Our target is a GGDEF domain-containing protein from the Chromobacteriaceae. The site is a mostly helical surface bordered by loops, where exposed hydrophobic side chains lie among charged ones.

The target's sequence is: MRSSDSRRQRESQLFHLANHDRLTGLANRNLFYDRLQHAITRLDRSGKRLGLLFLDLDRFKPVNDTYGHVVGDRVLQLIAARIRDVIRNEDTVARIGGDEFVILMEDIESNREADKVAARLKQAIQMPYQVDQHRVLVGVSIGIAYYPEDGLLIDELLAVADRKMYGNKQSPSRHSEIVD

We start from this antibody Fv: VH: QVQLVQSGAEVKKPGASVKVSCKASGYTFTKYLISWVRQAPGQGIEWMGWIKPANGVANYAQKVQGRVTMTTDRSTSTAYMDLRSLRSDDTAVYYCARVTANYYNDTDEEYLRVVWGQGTTVTVSS VL: DVVMTQSPLSLPVTLGQPASISCRSSQSLLSVFGNIALNWFQQRPGQSPRRLIYKASTRESGVPDRFSGSGSGTDFTLKISRVEAEDVGFYYCMQDLLSPVTFGGGTKVEIK

Computed backbone of the complex, before any changes:
Amino acid sequence: MRSSDSRRQRESQLFHLANHDRLTGLANRNLFYDRLQHAITRLDRSGKRLGLLFLDLDRFKPVNDTYGHVVGDRVLQLIAARIRDVIRNEDTVARIGGDEFVILMEDIESNREADKVAARLKQAIQMPYQVDQHRVLVGVSIGIAYYPEDGLLIDELLAVADRKMYGNKQSPSRHSEIVD
Amino acid sequence: QVQLVQSGAEVKKPGASVKVSCKASGYTFTKYLISWVRQAPGQGIEWMGWIKPANGVANYAQKVQGRVTMTTDRSTSTAYMDLRSLRSDDTAVYYCARVTANYYNDTDEEYLRVVWGQGTTVTVSS
Amino acid sequence: DVVMTQSPLSLPVTLGQPASISCRSSQSLLSVFGNIALNWFQQRPGQSPRRLIYKASTRESGVPDRFSGSGSGTDFTLKISRVEAEDVGFYYCMQDLLSPVTFGGGTKVEIK
Repeated sequence: MRSSDSRRQRESQLFHLANHDRLTGLANRNLFYDRLQHAITRLDRSGKRLGLLFLDLDRFKPVNDTYGHVVGDRVLQLIAARIRDVIRNEDTVARIGGDEFVILMEDIESNREADKVAARLKQAIQMPYQVDQHRVLVGVSIGIAYYPEDGLLIDELLAVADRKMYGNKQSPSRHSEIVD
Repeated sequence: QVQLVQSGAEVKKPGASVKVSCKASGYTFTKYLISWVRQAPGQGIEWMGWIKPANGVANYAQKVQGRVTMTTDRSTSTAYMDLRSLRSDDTAVYYCARVTANYYNDTDEEYLRVVWGQGTTVTVSS
Repeated sequence: DVVMTQSPLSLPVTLGQPASISCRSSQSLLSVFGNIALNWFQQRPGQSPRRLIYKASTRESGVPDRFSGSGSGTDFTLKISRVEAEDVGFYYCMQDLLSPVTFGGGTKVEIK
């Protein structure tokens, strides 16, 4: 019969593995969706707003192709750290794909707050990364959806943010570079 | 038992307004959306909008934006759709439906089930 | 707006035989988190619509096994494995990924 302390530790480890990205320590897709669902339920009662930010790294595959996944993985970890420095503690950030991040900003007073955070994120993420002897530049495309203006359903909000991000990615501007 | 009961048929002249009611029973009114659609005679189904009773916020189809107002009364578990400046092409059967706000990872079959009102015929004639 | 195109518009069928209805969307209905926002509705003569299928392939509670949905991306199919007399009516596909919610034009199923 296992002790209650050992069982609690194993259950906590399983919860963490099931809900977090192993590389960055950020929330994964499942935890993010759960957080978004809870946030909307609370906002329905309070009447406050939320902002949903989708981030896609511009042309990140060449960084992996040129320097290998060890360097690419280090850059992703540094990106995650910069995102954490920009957002509030109550905000949620998740990595939902190899080069895709999503941010939930709860209880914002105005859509302008989300716009300001998006601008700060773009600036921070696009600053150079030093990994061993490599100086790496990474661009980012950001799309923003606002609750409730952009939809009442979670999947619609996500679809709006994703499509806005994709529209911004179609811009001829390219920010990811490999500098050796 | 989950049920949506709509108000009776209406005959209106062009330029008038109509307000259709949809009384919900048998479930927690604030846990779902109320969707409104219409179906003109011999035609397909057209979405008009939906409202979230929990916070009173509605989204409208752009085609009817500015002419429609959707509201709810939580104390009576009733949704309303008010369509103004009626035209002859607004002649249709109007339906309310209870729809789930969140599909992802939900496995409760009753929570996910869509329930329809019986329909309200609105005739707009000059 | 997401355009939903159904075919055929009219589908005469023989009792006990299979029937198939196609629906195509003007853009992908795959949500960010992997759900497919494609629904199928049945409307029997003189009745309210009834949802048969959601998430492209999941049968709603109480819908007979003879109804099945398939497809992904932009191309979807509703199948009735053996048509019964009660299956007469109109069938609509519908997307609810992006507002406005849009329906296909409908398919009339009737017995020969």

Numbering runs sequentially along each chain. Binder residues are marked VH or VL, and unmarked ones belong to the target. Every structure and every effect on binding here comes from computation, with nothing measured. Each mutant is compared with the best design so far, the template.

We begin with VH A101I, in CDR-H3, where the alanine only grazes Leu153. This swap is predicted to strengthen binding. The isoleucine packs against Leu153, and VH Leu33 gains contact with Leu152, so the larger side chain probably fills out a hydrophobic cluster. This mutant becomes the template.

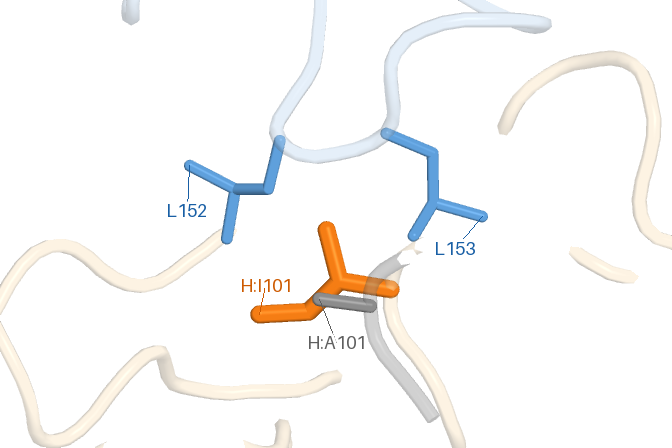
VH A101I beside Leu152 and Leu153, with the old side chain gray, the new one orange and target residues blue. Here and below, any dashes link polar atoms that lie close in one sampled model; a bond that most other predictions lack is treated as absent in the text.

Next comes VL Q27E, in CDR-L1, where the glutamine hydrogen-bonds to Arg163. Predicted binding is essentially unchanged, and the template stays. The glutamate forms a salt bridge with the same arginine, perhaps gaining little because charges must shed water to pair.

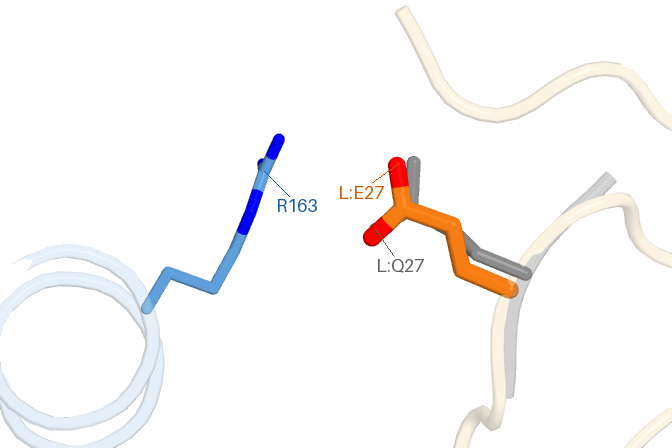
VL Q27E next to Arg163.

Now we combine VH L33F and N102T with VL L98S and S99T. VH Leu33 rests on Leu152 and Leu153, and VH Asn102 hydrogen-bonds to Tyr33. VL Leu98 lies against Ala159 and Arg163, while VL Ser99 hydrogen-bonds to Glu156. The combination is expected to hurt badly. No reliable pose emerges, so we cannot read new contacts or blame any single swap.

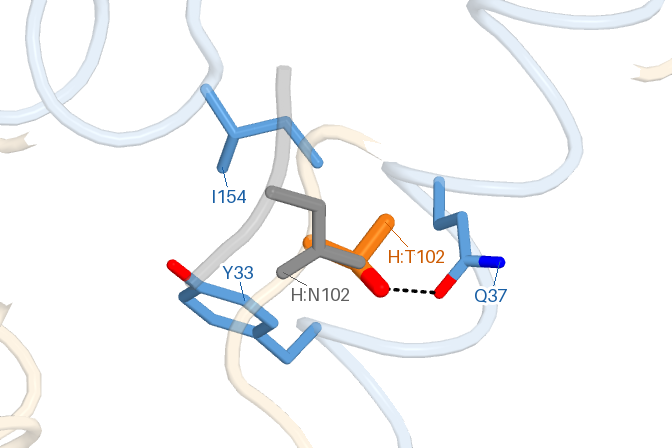
VH N102T with Tyr33, Gln37 and Ile154.

Consider VH I101Y and N105S with VL S31A and L98F. VH Ile101 packs on Leu153, VH Asn105 brushes Tyr33, VL Ser31 sits against Asp155, and VL Leu98 covers Ala159 and Arg163. This is a much poorer predicted binder. The VL replacements keep their partners, while VH Tyr101 hydrogen-bonds to Asp44 and VH Ser105 to Gln37. Yet VH 101 no longer packs on Leu153, and VH Leu33 loses Leu152. The new hydrogen bonds may be poor compensation for that packing.

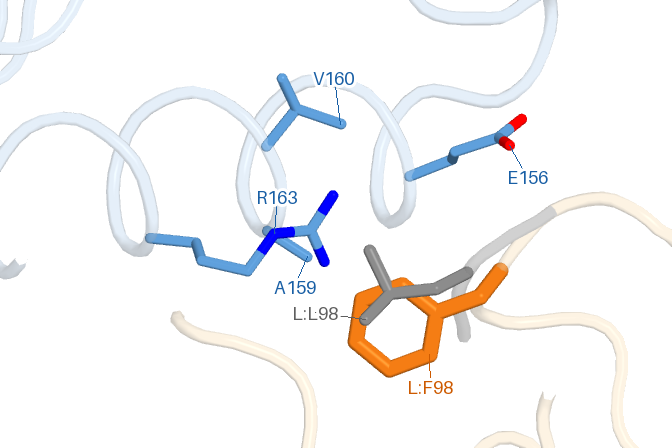
VL L98F among Glu156, Ala159, Val160 and Arg163.

The next mutant carries VH V57F with VL V32I, F33E and L97A. VH Val57 touches Pro148 and Leu152, and VL Leu97 touches Asp155 and Ala159. VL Val32 and VL Phe33 together cover Arg29, Phe32, Tyr33, Phe54 and Leu158. Predicted binding is sharply reduced, and the binder finds no dependable placement. A carboxylate in that largely hydrophobic patch is a plausible cause, though it is not tested alone.

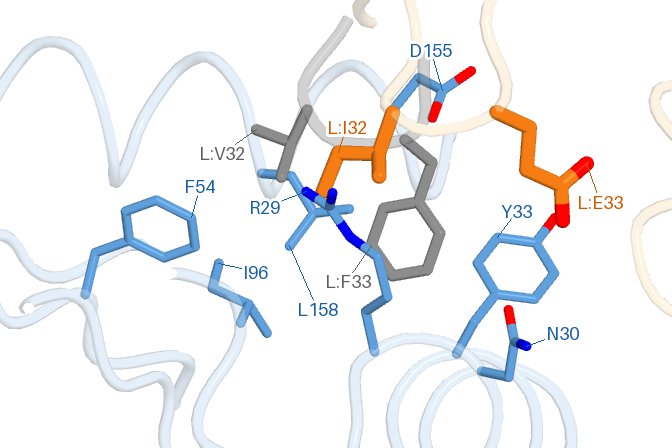
VL F33E and V32I, overlaid on the template's pose, near Arg29, Tyr33, Phe54 and Leu158.

We turn to VH N59L and Y104L with VL L97H and L98F. VH Asn59 skims Gly151 and Leu152, while VH Tyr104 hydrogen-bonds to Asn30 and packs on Tyr33. Both VL leucines meet Ala159. The set is computed to be highly unfavorable, leaving the pose uncertain. Leucine cannot supply the tyrosine's side-chain hydrogen bond, which may be part of the cost.

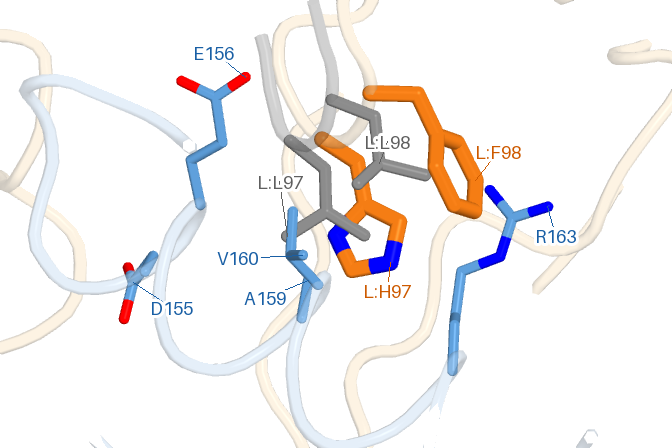
VL L97H and L98F, overlaid on the template's pose, near Asp155, Ala159 and Arg163.

Here is a pair, VH A54N and VL D96L. The alanine, in CDR-H2, packs on Asp44, and the aspartate, in CDR-L3, hardly reaches Leu153. Together they are predicted to weaken binding greatly. VH Asn54 adds a hydrogen bond to the Asp44 backbone and VL Leu96 packs on Leu153, but VL Asn35 loses its hydrogen bond to Asp155. Possibly the aspartate helps organize the neighboring loops, though these contacts hardly explain so large a drop.

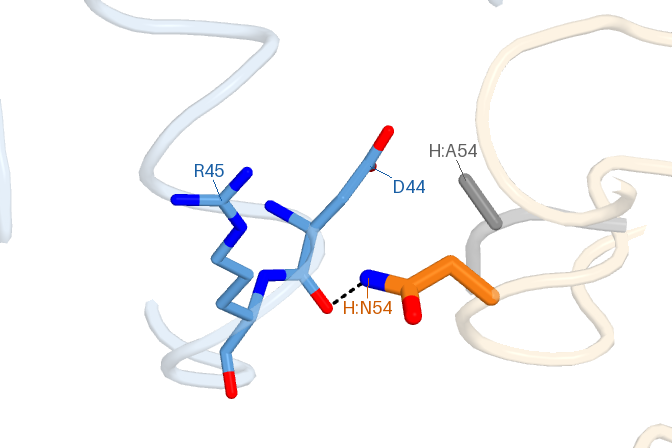
VH A54N beside Asp44 and Arg45.

Now take VH A54R, N55F and V57L with VL S31Y. VH Ala54 and VH Asn55 meet Asp44, the asparagine hydrogen-bonding to it and to Tyr147. VH Val57 lies on Pro148 and Leu152, and VL Ser31 on Asp155. These swaps are expected to hurt severely, and no credible complex results. Every side chain grows and the asparagine's bonding group disappears, so crowding and lost polar contacts are both candidates.

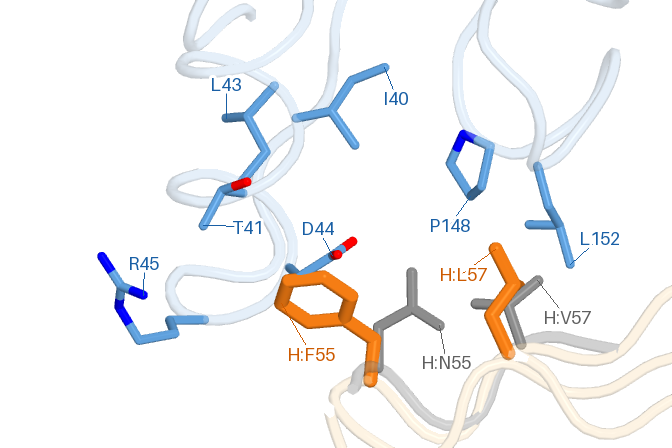
VH N55F and V57L, overlaid on the template's pose, near Asp44, Pro148 and Leu152.

In VL, we try V32D with S99Y. The valine packs on Phe54 and Leu158, with its backbone bonded to Arg29, and the serine holds Glu156 through backbone and side chain. The result is a far poorer predicted binder whose pose is unresolved. Aspartate would bring charge to a hydrophobic spot near Asp162, and tyrosine may be too long to reproduce the serine's bonding.

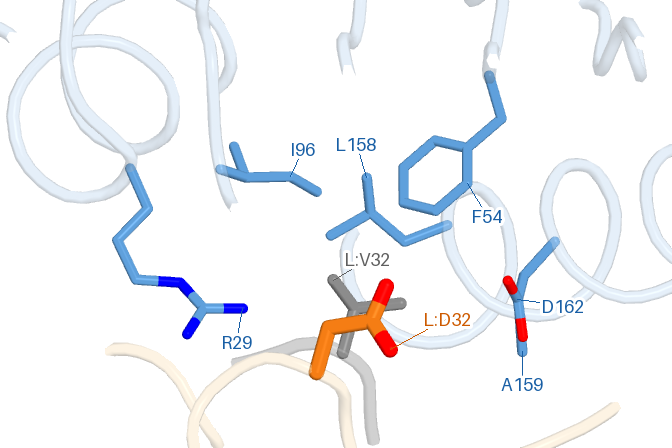
VL V32D, overlaid on the template's pose, near Arg29, Phe54, Leu158 and Asp162.

Another mutant joins VH N102D and Y104P to VL D96E and L98V. VH Asn102 and VH Tyr104 both engage Tyr33, VL Asp96 grazes Leu153, and VL Leu98 meets Ala159 and Arg163. Predicted binding is greatly reduced, with no trustworthy pose to inspect. Proline removes the aromatic ring and constrains the CDR-H3 backbone, but any of the swaps could contribute.

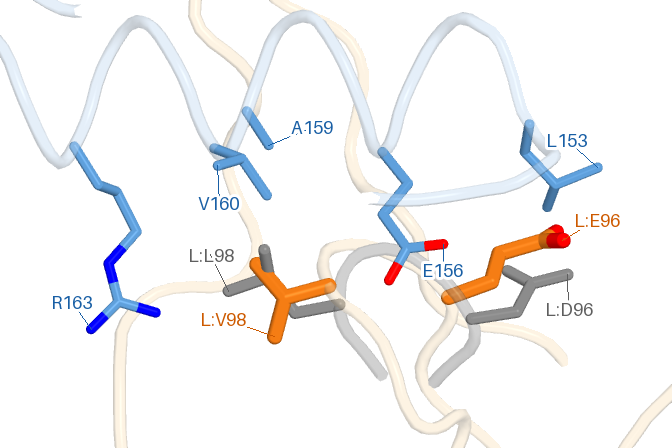
VL L98V and D96E, overlaid on the template's pose, near Leu153, Ala159 and Arg163.

What about VH L33F alone? This CDR-H1 leucine packs on Leu152 and Leu153. The swap is computed to be unfavorable. The phenylalanine only brushes Leu152, and the pose shifts. VH Asn102 gains bonds to the backbone of Leu152 and Ile154, but VH Lys52 and VH Asn55 lose theirs to Tyr147, and the latter also its bond to Asp44. The ring apparently fits poorly where leucine sits comfortably.

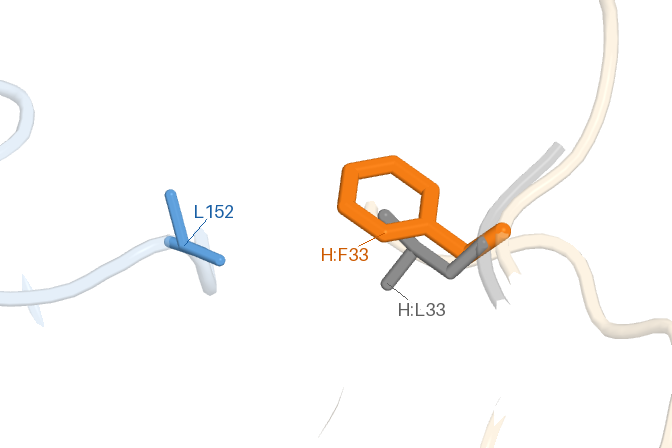
VH L33F beside Leu152, with the template overlaid on the mutant's pose.

Next, VH Y104L accompanies VL F33R, L98R and S99N. VH Tyr104 and VL Phe33 both pack on Tyr33, with the phenylalanine also reaching Arg29, Phe32 and Leu158. VL Leu98 rests on Ala159 and Arg163, and VL Ser99 bonds to Glu156. The mutant is predicted to weaken binding drastically and has no convincing pose. It strips both rings from Tyr33 and puts arginines near Arg29 and Arg163, so lost packing and repulsion may combine.

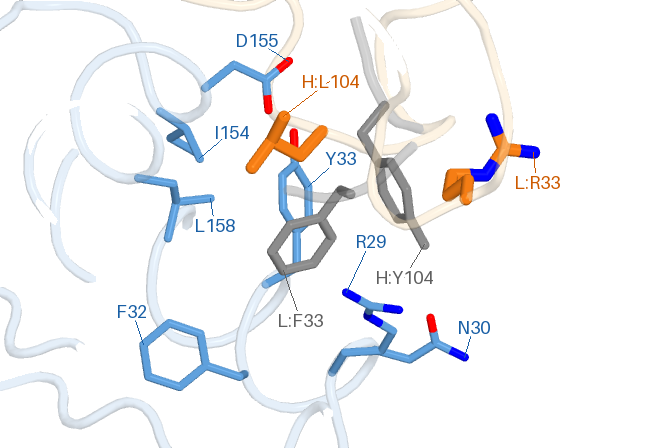
VL F33R and VH Y104L, overlaid on the template's pose, near Arg29, Asn30, Tyr33 and Leu158.

With VH N105W, we change a CDR-H3 residue that scarcely meets Tyr33. This swap is expected to hurt. The tryptophan spreads across Tyr33, Asp34, Gln37 and His38, so contact alone does not explain the result. Covering those polar groups may cost more than the packing returns.

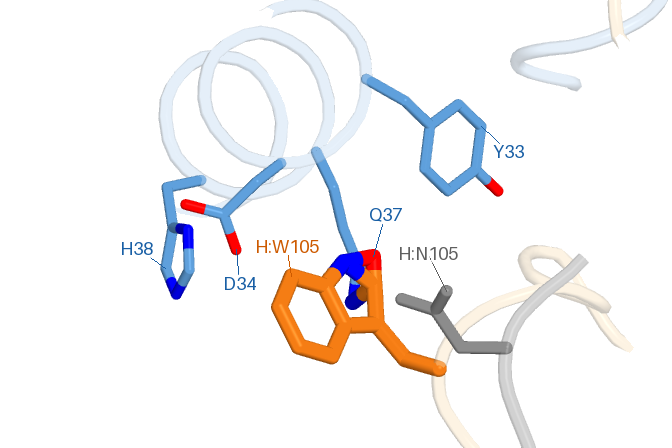
VH N105W against Tyr33, Asp34, Gln37 and His38.

We now group VH A54N, T100P and N102G with VL S99T. VH Ala54 touches Asp44, VH Thr100 grazes Leu153, VH Asn102 bonds to Tyr33, and VL Ser99 bonds to Glu156. Predicted binding is improved, and this becomes the template.

VH Asn54 hydrogen-bonds to the backbone of Thr41 and Leu43, while VH Lys52 gives up Asp44 and Tyr147 for Ile40. VL Thr99 keeps the Glu156 bonds and adds packing. The proline and glycine make little contact and may instead reshape CDR-H3. No swap can take sole credit, but VH A54N and VL S99T, both seen in poorer mutants, evidently suit this combination.

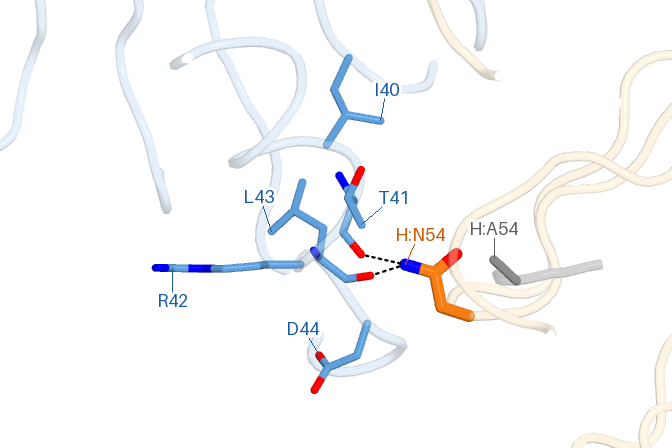
VH A54N near Ile40, Thr41, Leu43 and Asp44.

Then comes VH V114Q with VL S31A. The valine, in CDR-H3, has no lasting target contact, and the serine packs on Asp155. The pair is computed to be favorable and is carried forward. The glutamine also makes no lasting contact, and the alanine still packs on Asp155, so the contacts leave the gain unexplained.

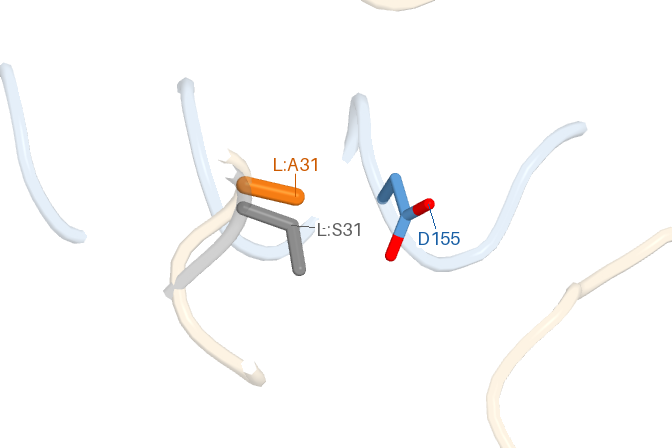
VL S31A beside Asp155.

That mutant is the best overall, a far better predicted binder than the start, with a confidently modelled interface. It carries VH A54N, T100P, A101I, N102G and V114Q, with VL S31A and S99T.

Its sequence is: VH: QVQLVQSGAEVKKPGASVKVSCKASGYTFTKYLISWVRQAPGQGIEWMGWIKPNNGVANYAQKVQGRVTMTTDRSTSTAYMDLRSLRSDDTAVYYCARVPIGYYNDTDEEYLRQVWGQGTTVTVSS VL: DVVMTQSPLSLPVTLGQPASISCRSSQSLLAVFGNIALNWFQQRPGQSPRRLIYKASTRESGVPDRFSGSGSGTDFTLKISRVEAEDVGFYYCMQDLLTPVTFGGGTKVEIK

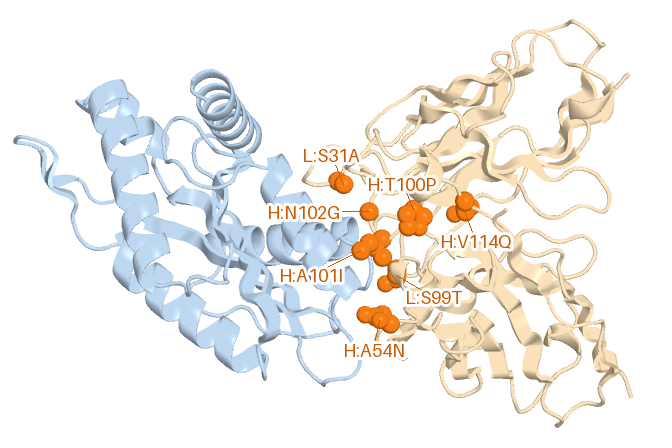
The final complex, with the target pale blue, the binder pale orange and side chains that differ from the start as orange spheres.

So what does this target want? The predictions favor well-fitted hydrophobic packing on two patches. Around Leu152 and Leu153, that means VH Leu33, VH Trp50 and VH Val57. Isoleucine at VH 101, the only gain isolated to one swap, ends up against Gln37, Ile40 and Ile154. On the other patch, VL Val32 and VL Phe33 cover Phe32, Tyr33, Phe54 and Leu158, while VH Tyr104 packs on Tyr33 and bonds to Asn30.

Around these patches, the predictions favor compact polar groups: VH Asn54 for the Thr41 and Leu43 backbone, VH Asn55 for Tyr147, VL Asn35 for Asp155, and a small hydroxyl side chain at VL 99 for Glu156.

They argue against phenylalanine at VH 33 and tryptophan at VH 105. Less certainly, since these swaps come only in groups, they discourage charge at VL 32 or 33, removing the ring at VH 104, and replacing VL Asp96 or VL Leu98. Here, an extra contact is expected to help only if it suits the local chemistry and leaves the surrounding fit intact.